The target is a putative pre-16S rRNA nuclease from Verrucomicrobiae, or possibly one domain of it. The binding site is a mostly helical surface bordered by loops and strands. The binder is a nanobody, numbered sequentially along its chain rather than by an antibody scheme. Nothing here has been made or tested, so all structures and binding effects are predictions.

Target sequence: MNALGIDHGDKRMGIAGGDALGMMAHPLEMILAKPFENFLKRLEEILAERQVEQIVVGMPRNMDGSFGPQAVKVQEFVALLEKSVTVPVRTWDERLTSVAAERALREAGINAKDAKAKVDASAAAVMLQGYLDSLSM

Starting nanobody: QVQLVESGGGLVQPGGSLRLSCVDSRSFFSAFVMNWYRQAPGKERELVAALIVALGTLYADSVKGRFTISRDNAKNTVYLQMRDLKPEDTAVYYCNLVSLRPGAPDPWGQGTQVTVSS

Computed backbone of the complex, before any changes:
Amino acid sequence: MNALGIDHGDKRMGIAGGDALGMMAHPLEMILAKPFENFLKRLEEILAERQVEQIVVGMPRNMDGSFGPQAVKVQEFVALLEKSVTVPVRTWDERLTSVAAERALREAGINAKDAKAKVDASAAAVMLQGYLDSLSM
Amino acid sequence: QVQLVESGGGLVQPGGSLRLSCVDSRSFFSAFVMNWYRQAPGKERELVAALIVALGTLYADSVKGRFTISRDNAKNTVYLQMRDLKPEDTAVYYCNLVSLRPGAPDPWGQGTQVTVSS
Repeated sequence: MNALGIDHGDKRMGIAGGDALGMMAHPLEMILAKPFENFLKRLEEILAERQVEQIVVGMPRNMDGSFGPQAVKVQEFVALLEKSVTVPVRTWDERLTSVAAERALREAGINAKDAKAKVDASAAAVMLQGYLDSLSM
Repeated sequence: QVQLVESGGGLVQPGGSLRLSCVDSRSFFSAFVMNWYRQAPGKERELVAALIVALGTLYADSVKGRFTISRDNAKNTVYLQMRDLKPEDTAVYYCNLVSLRPGAPDPWGQGTQVTVSS
């Protein structure tokens, strides 16, 4: 599965892609969120260049698992994106992926503060990695 | 069952180089963190290098600038390129993989012996 991850932001979108085997995620770039037509133009170039088969958008949750105002913005973005591209679009719970990534970093010997900072800095790629891992079940 | 196989160790003079390999017996490689550890006699196992999906690499201060971790996705292999080796690098080297899913830790393999002597 050749998937592309998007971490939605009000100002900038984080983009991540998989490696040649579709197993490891890595950051690709940050794209300005507005105007949407410019974002979409760049996104479509990436979709074609990488022969993307699926878009995965991170779905934020509060720490108690509830959906907040940011989740509503993401849902609206997903709806608009679905109308704009021909590639299937789905969401993935980024809270659980971030917690898992922080745990994995701590198991590798990275302290909790640094682990959180690393995960936050590469949110799209971390989210996409969680999704890709779920497919190999 | 998961089997990690380390290789590439040997006897080398100070200043020499070796490249260690870690091969996962599975068809696909799904680790989030790929580590190299080492353990000298009478000492605790210590982290030497980590390759972290999406986040880059980390190195112990004692090896920074001399060791390079990398991955060849086509071969499902993780490498540790060691340069400018010193006697204090003498140890058994182990690789270890950490995934995003919780689960029982993979067992340690046999490791590969690196000996640096003048």

The starting nanobody is the first lead. The first candidate changes its CDR3 leucine 100 to phenylalanine. The leucine rests against target Ala100, Ala101 and Gln129. The mutation is predicted to weaken binding. No reliable pose emerges, but the ring may be too bulky for this patch of helix.

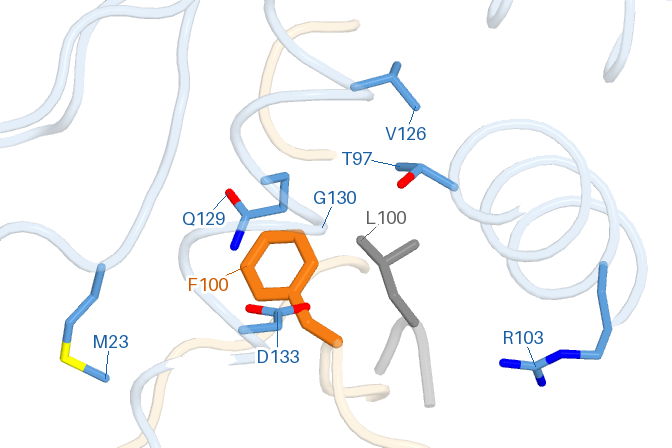
Leucine 100 to phenylalanine, overlaid on the earlier pose near target Thr97, Gln129 and Asp133, with the old side chain gray, the new one orange and target residues blue. In every panel, a dashed line is a polar contact in that particular model; the text counts only contacts that most of the models share.

The next candidate changes serine 30 to arginine and asparagine 35 to aspartate, both in CDR1. The serine grazes target Met23 and Asp133, while the asparagine has no steady contact. This variant shows poorer predicted binding. Its placement is uncertain, and neither new charge can be singled out.

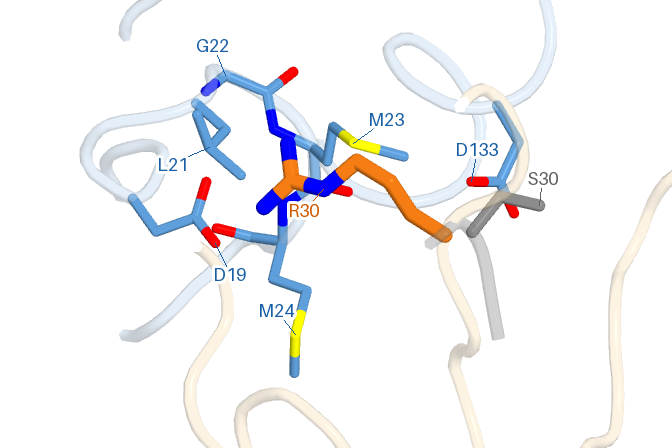
Serine 30 to arginine, overlaid on the earlier pose near target Met23, Met24 and Asp133.

CDR1 valine 33 to alanine is paired with CDR3 proline 102 to isoleucine. The valine packs against target Ala104, and the proline has no consistent partner. In the model, this candidate engages the target about as strongly as the current lead. With no dependable pose to interpret, the lead stays.

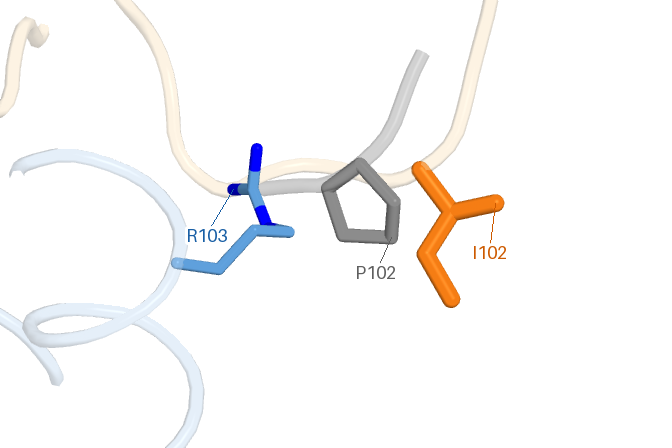
Proline 102 to isoleucine, overlaid on the earlier pose near target Arg103.

Next come CDR1 phenylalanine 28 to lysine and CDR3 arginine 101 to alanine. The phenylalanine touches target Met23, while the arginine hydrogen-bonds to the backbone of target Asp133 and leans on Met137. Compared with the current lead, the pair is predicted to enhance affinity, and both carry forward. The lysine still reaches Met23, and the alanine nestles against target Asp133, Ser134 and Met137. A short side chain may let CDR3 sit closer, though either mutation could be responsible.

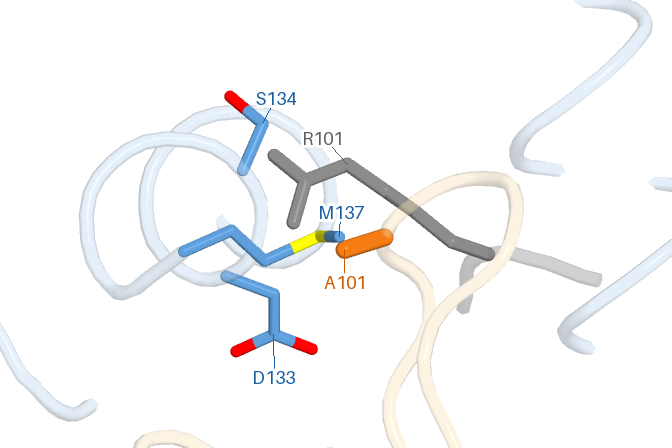
Arginine 101 to alanine beside target Asp133, Ser134 and Met137, with the old binder overlaid on the new pose.

In CDR2, a candidate changes leucine 55 to methionine. The leucine lies against target Leu105 and Lys118. The mutation would seem to leave predicted affinity higher, and it joins the lead. Methionine keeps both contacts and adds target Val119, while binder Asn73 loses its packing on target Met24. The flexible, nonpolar chain may fit this hydrophobic patch well in the present setting.

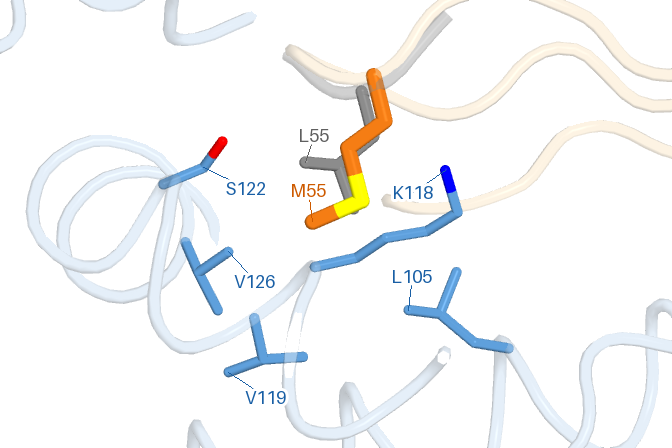
Leucine 55 to methionine among target Leu105, Lys118 and Val119.

Another candidate changes serine 30 to tryptophan and phenylalanine 32 to glycine in CDR1. By now the serine touches target Met23 and hydrogen-bonds to Leu132, Asp133 and Ser136. The phenylalanine covers target Ala101, Ala104, Leu105 and Gln129. After these mutations, computed affinity is higher, and this becomes the current lead.

Trp30 spreads across target Met23, Met24, Leu132, Leu135 and Ser136, hydrogen-bonding to the backbones of Met23 and Leu132. The backbone of Gly32 bonds to target Asp133. Elsewhere, binder Val33 and Ile52 gain packing on target Ala104, and the binder's Ala54 backbone bonds to target Ser122, although Lys28, Ala31 and Asn73 each give up a contact. The large ring plausibly buries nonpolar surface while glycine lets the loop settle, but their contributions cannot be separated.

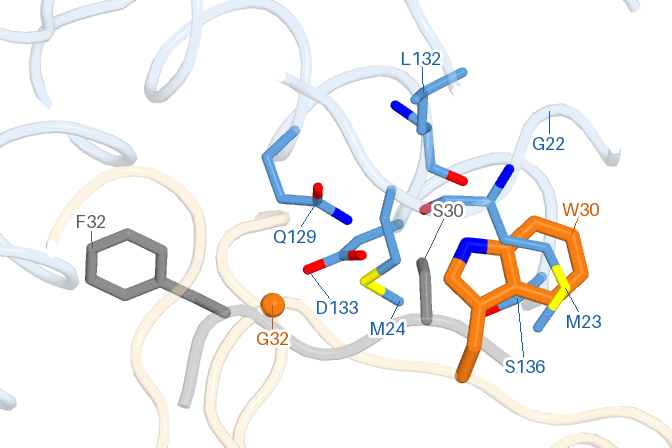
Serine 30 to tryptophan and phenylalanine 32 to glycine near target Met23, Met24, Leu132 and Asp133.

In CDR3, the next mutation is serine 99 to arginine. The serine only brushes target Asp133. This substitution greatly weakens modelled binding. Arginine packs on target Asp133 and Met137 and bonds to Ser136, but binder Trp30 loses its Met24 packing and Ser136 bond, and Ala54 loses its bond to Ser122. The long side chain appears to gain contacts by unseating the other loops.

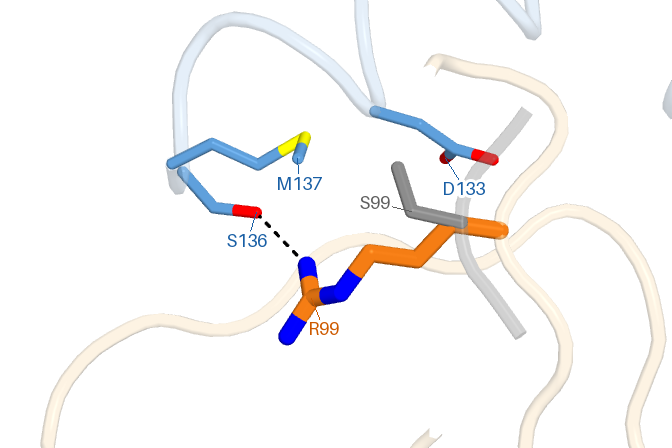
Serine 99 to arginine beside target Asp133, Ser136 and Met137.

CDR2 isoleucine 52 to tyrosine is tried with CDR3 glycine 103 to tyrosine. The isoleucine sits on target Ala104 and Leu105, and the glycine skims Met137. The variant shows much poorer predicted binding. It has no trustworthy pose, so crowding by either ring is only a guess.

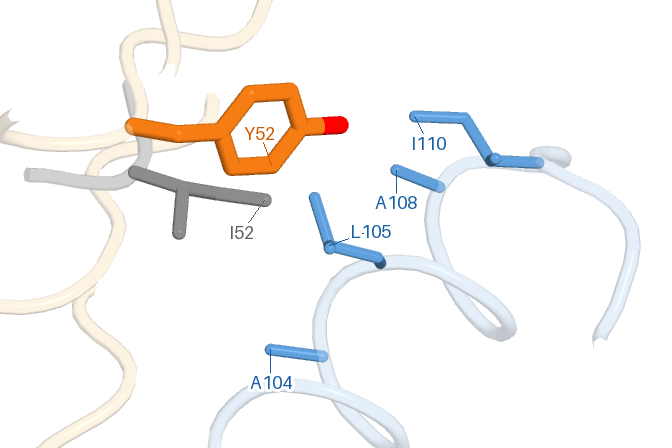
Isoleucine 52 to tyrosine near target Ala104, Leu105 and Ala108.

A CDR1 candidate combines lysine 28 to leucine with methionine 34 to isoleucine. The old residues make only glancing contact, with target Ser136 and Met24 respectively. It is predicted to engage the target far less strongly than the current lead. The pose is unresolved, and such light contacts do not explain the loss.

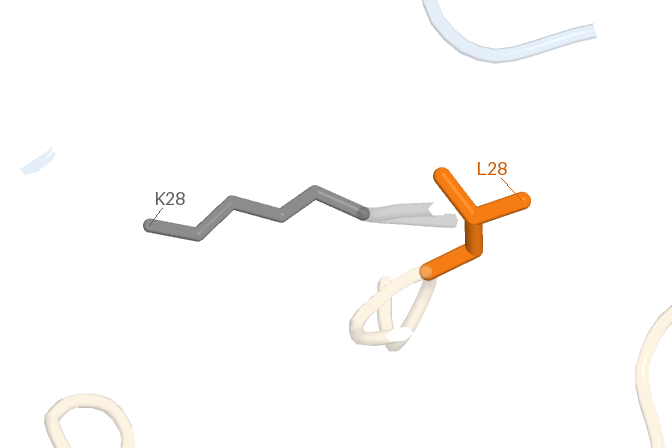
Lysine 28 to leucine, with no target residue near enough to draw.

Isoleucine 52 to tyrosine is then tried alone, again replacing the residue on target Ala104 and Leu105. Relative to the current lead, it is predicted to reduce affinity sharply. There is again no reliable pose. The tyrosine is enough to cause a large loss, perhaps because a long ring with a polar tip fits poorly against this nonpolar helix face.

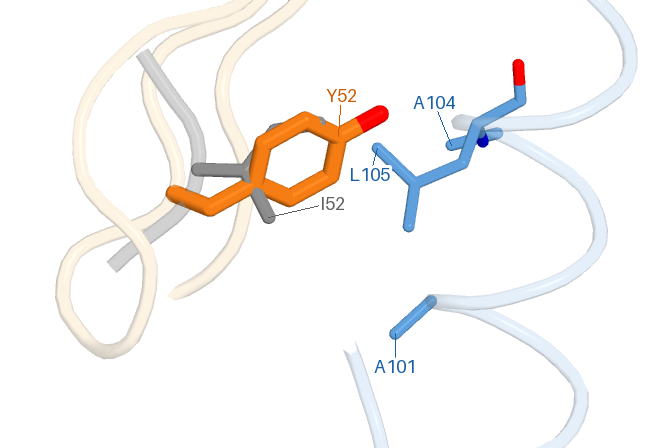
Isoleucine 52 to tyrosine near target Ala101, Ala104 and Leu105.

The following candidate changes the binder's CDR3 alanine 104 to glycine. The alanine packs against target Met137. This appears to leave computed affinity higher, and the glycine enters the lead. It scarcely touches Met137, and binder Leu100 loses its packing on target Thr97. The contacts do not explain the gain, though extra backbone freedom might.

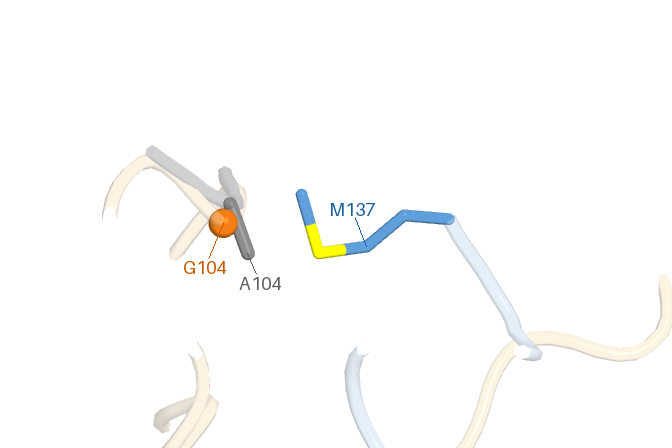
Binder alanine 104 to glycine beside target Met137.

In CDR1, phenylalanine 29 to leucine replaces a ring that just reaches target Ser136. After this mutation, predicted affinity is much lower. Leucine grazes target Met23, while neighboring Trp30 loses its bond to Met23 and its packing on Met24 and Leu135. New contacts from binder Met34 and Leu100 do not compensate. The phenylalanine may support the loop shape that positions Trp30.

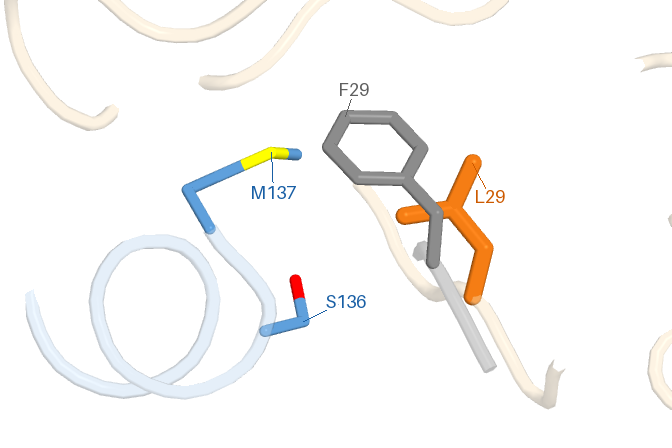
Phenylalanine 29 to leucine near target Ser136 and Met137.

CDR1 alanine 31 to leucine comes with CDR3 leucine 100 to asparagine. The alanine lightly touches target Met24, Gln129 and Asp133. The leucine packs on target Ala100, Ala101 and Gln129, and its backbone bonds to Thr97 and Asp133. Together, the mutations greatly weaken modelled binding. The nanobody takes a different pose, with Leu31 lacking a steady partner and Asn100 only skimming target Trp92 and Asp93. Crowding at 31 or lost nonpolar packing at 100 could each account for this.

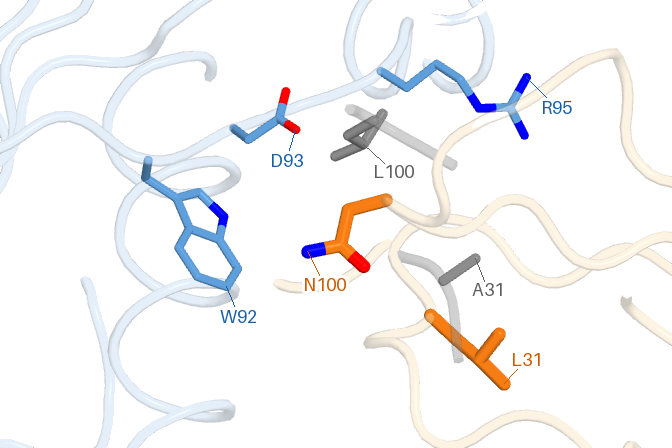
Leucine 100 to asparagine and alanine 31 to leucine near target Trp92, Asp93 and Arg95, with the old binder overlaid on the new pose.

The next candidate changes phenylalanine 29 to serine and tryptophan 30 to glycine. The phenylalanine is at the edge of target Ser136, and the tryptophan spans Met23, Met24, Leu132, Leu135 and Ser136. This variant shows far poorer computed binding. Ser29 brushes Met23 and Ser136, and Gly30 keeps only a backbone bond to Ser136. Losing the tryptophan's packing is a likely cause, but position 29 is sensitive by itself.

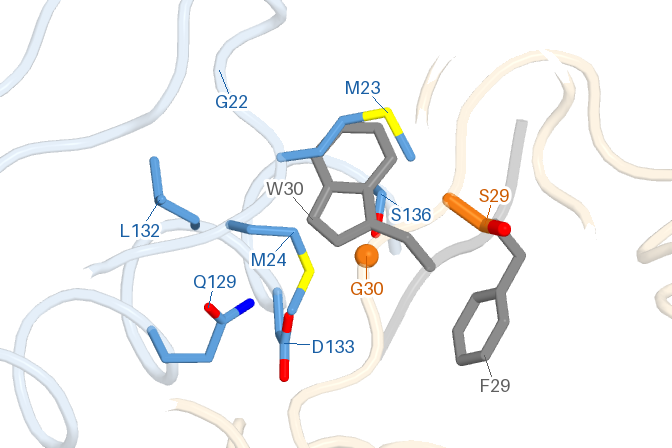
Tryptophan 30 to glycine and phenylalanine 29 to serine near target Met23, Met24, Leu132 and Ser136.

Alanine 31 to glutamine is paired with glycine 103 to asparagine. The alanine grazes target Met24, Gln129 and Asp133, and the glycine grazes Met137. In the model, this candidate engages the target much less strongly than the current lead and finds no dependable pose. Both positions may be short of room, although neither is ever changed alone.

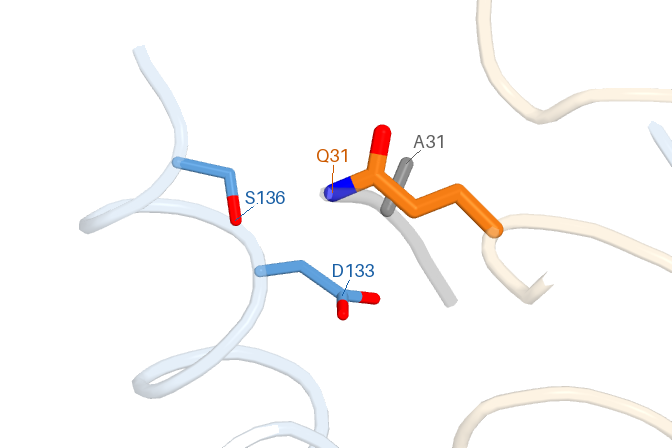
Alanine 31 to glutamine near target Asp133 and Ser136.

Another candidate changes serine 99 to lysine. The serine now lightly touches target Ala100, Asp133 and Met137. Against the current lead, the mutation is predicted to reduce affinity steeply, and the pose is uncertain. As with arginine, a long, positive side chain seems not to fit, despite the acidic Asp133 nearby.

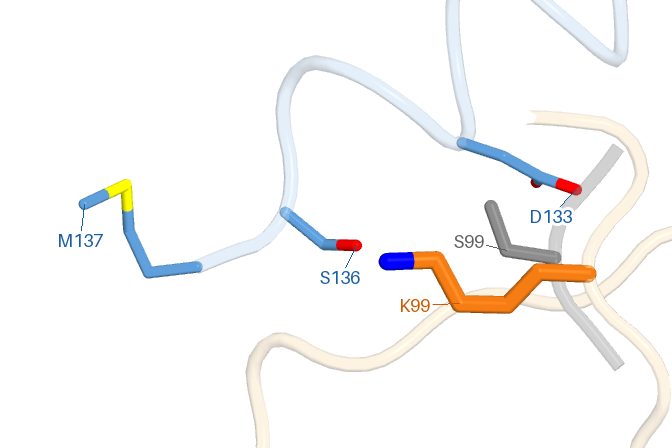
Serine 99 to lysine near target Asp133, Ser136 and Met137.

CDR2 methionine 55 to leucine is combined with CDR3 aspartate 106 to serine. The methionine packs on target Leu105, Lys118, Val119 and Val126, while the aspartate has no steady contact. The pair would seem to leave predicted affinity higher, and both are kept. Leucine touches the same four residues, Ser106 has no steady partner, and binder Asn76 loses contact with target Met23. These contacts do not explain the gain. Since methionine was favored earlier, the benefit may come from removing the charge at 106, or from leucine suiting the altered interface.

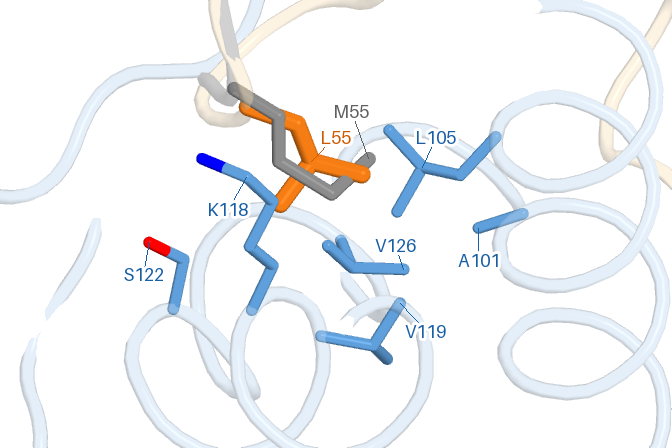
Methionine 55 to leucine among target Leu105, Lys118, Val119 and Val126.

This last candidate is the best overall, with a confidently modelled interface and far better predicted binding than the start. It carries Lys28, Trp30, Gly32, Ala101, Gly104 and Ser106, with position 55 back at leucine.

Final nanobody: QVQLVESGGGLVQPGGSLRLSCVDSRSKFWAGVMNWYRQAPGKERELVAALIVALGTLYADSVKGRFTISRDNAKNTVYLQMRDLKPEDTAVYYCNLVSLAPGGPSPWGQGTQVTVSS

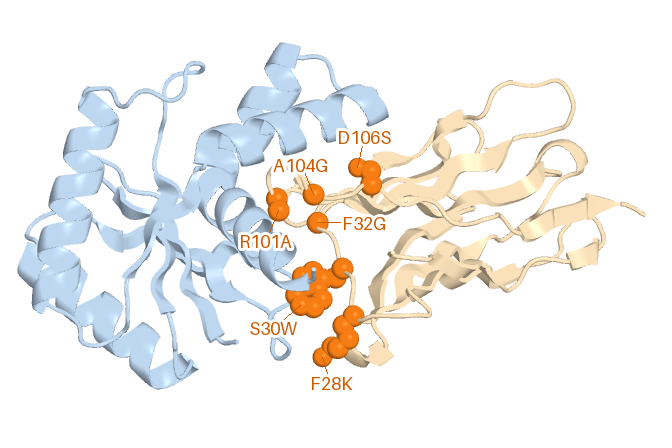
The final complex, with the target pale blue, the binder pale orange and side chains that differ from the start as orange spheres.

For this target, the predictions favor nonpolar packing from all three loops, held in place by backbone hydrogen bonds. CDR1 does best with tryptophan at 30 against target Met23, Met24, Leu132 and Leu135, together with glycine at 32 by target Asp133 and phenylalanine retained at 29. In CDR2, they favor isoleucine at 52 on target Ala104 and Leu105, and leucine or methionine at 55 in the patch around target Leu105 and Val119. In CDR3, they favor leucine at 100 against target Ala100, Ala101 and Gln129, with small residues at binder positions 99, 101 and 104.

The predictions argue against tyrosine at 52, phenylalanine at 100, arginine or lysine at 99, and smaller side chains at 29. On weaker evidence from paired mutations, they also disfavor enlarging 31 or 103, making 100 polar, or removing the ring at 30.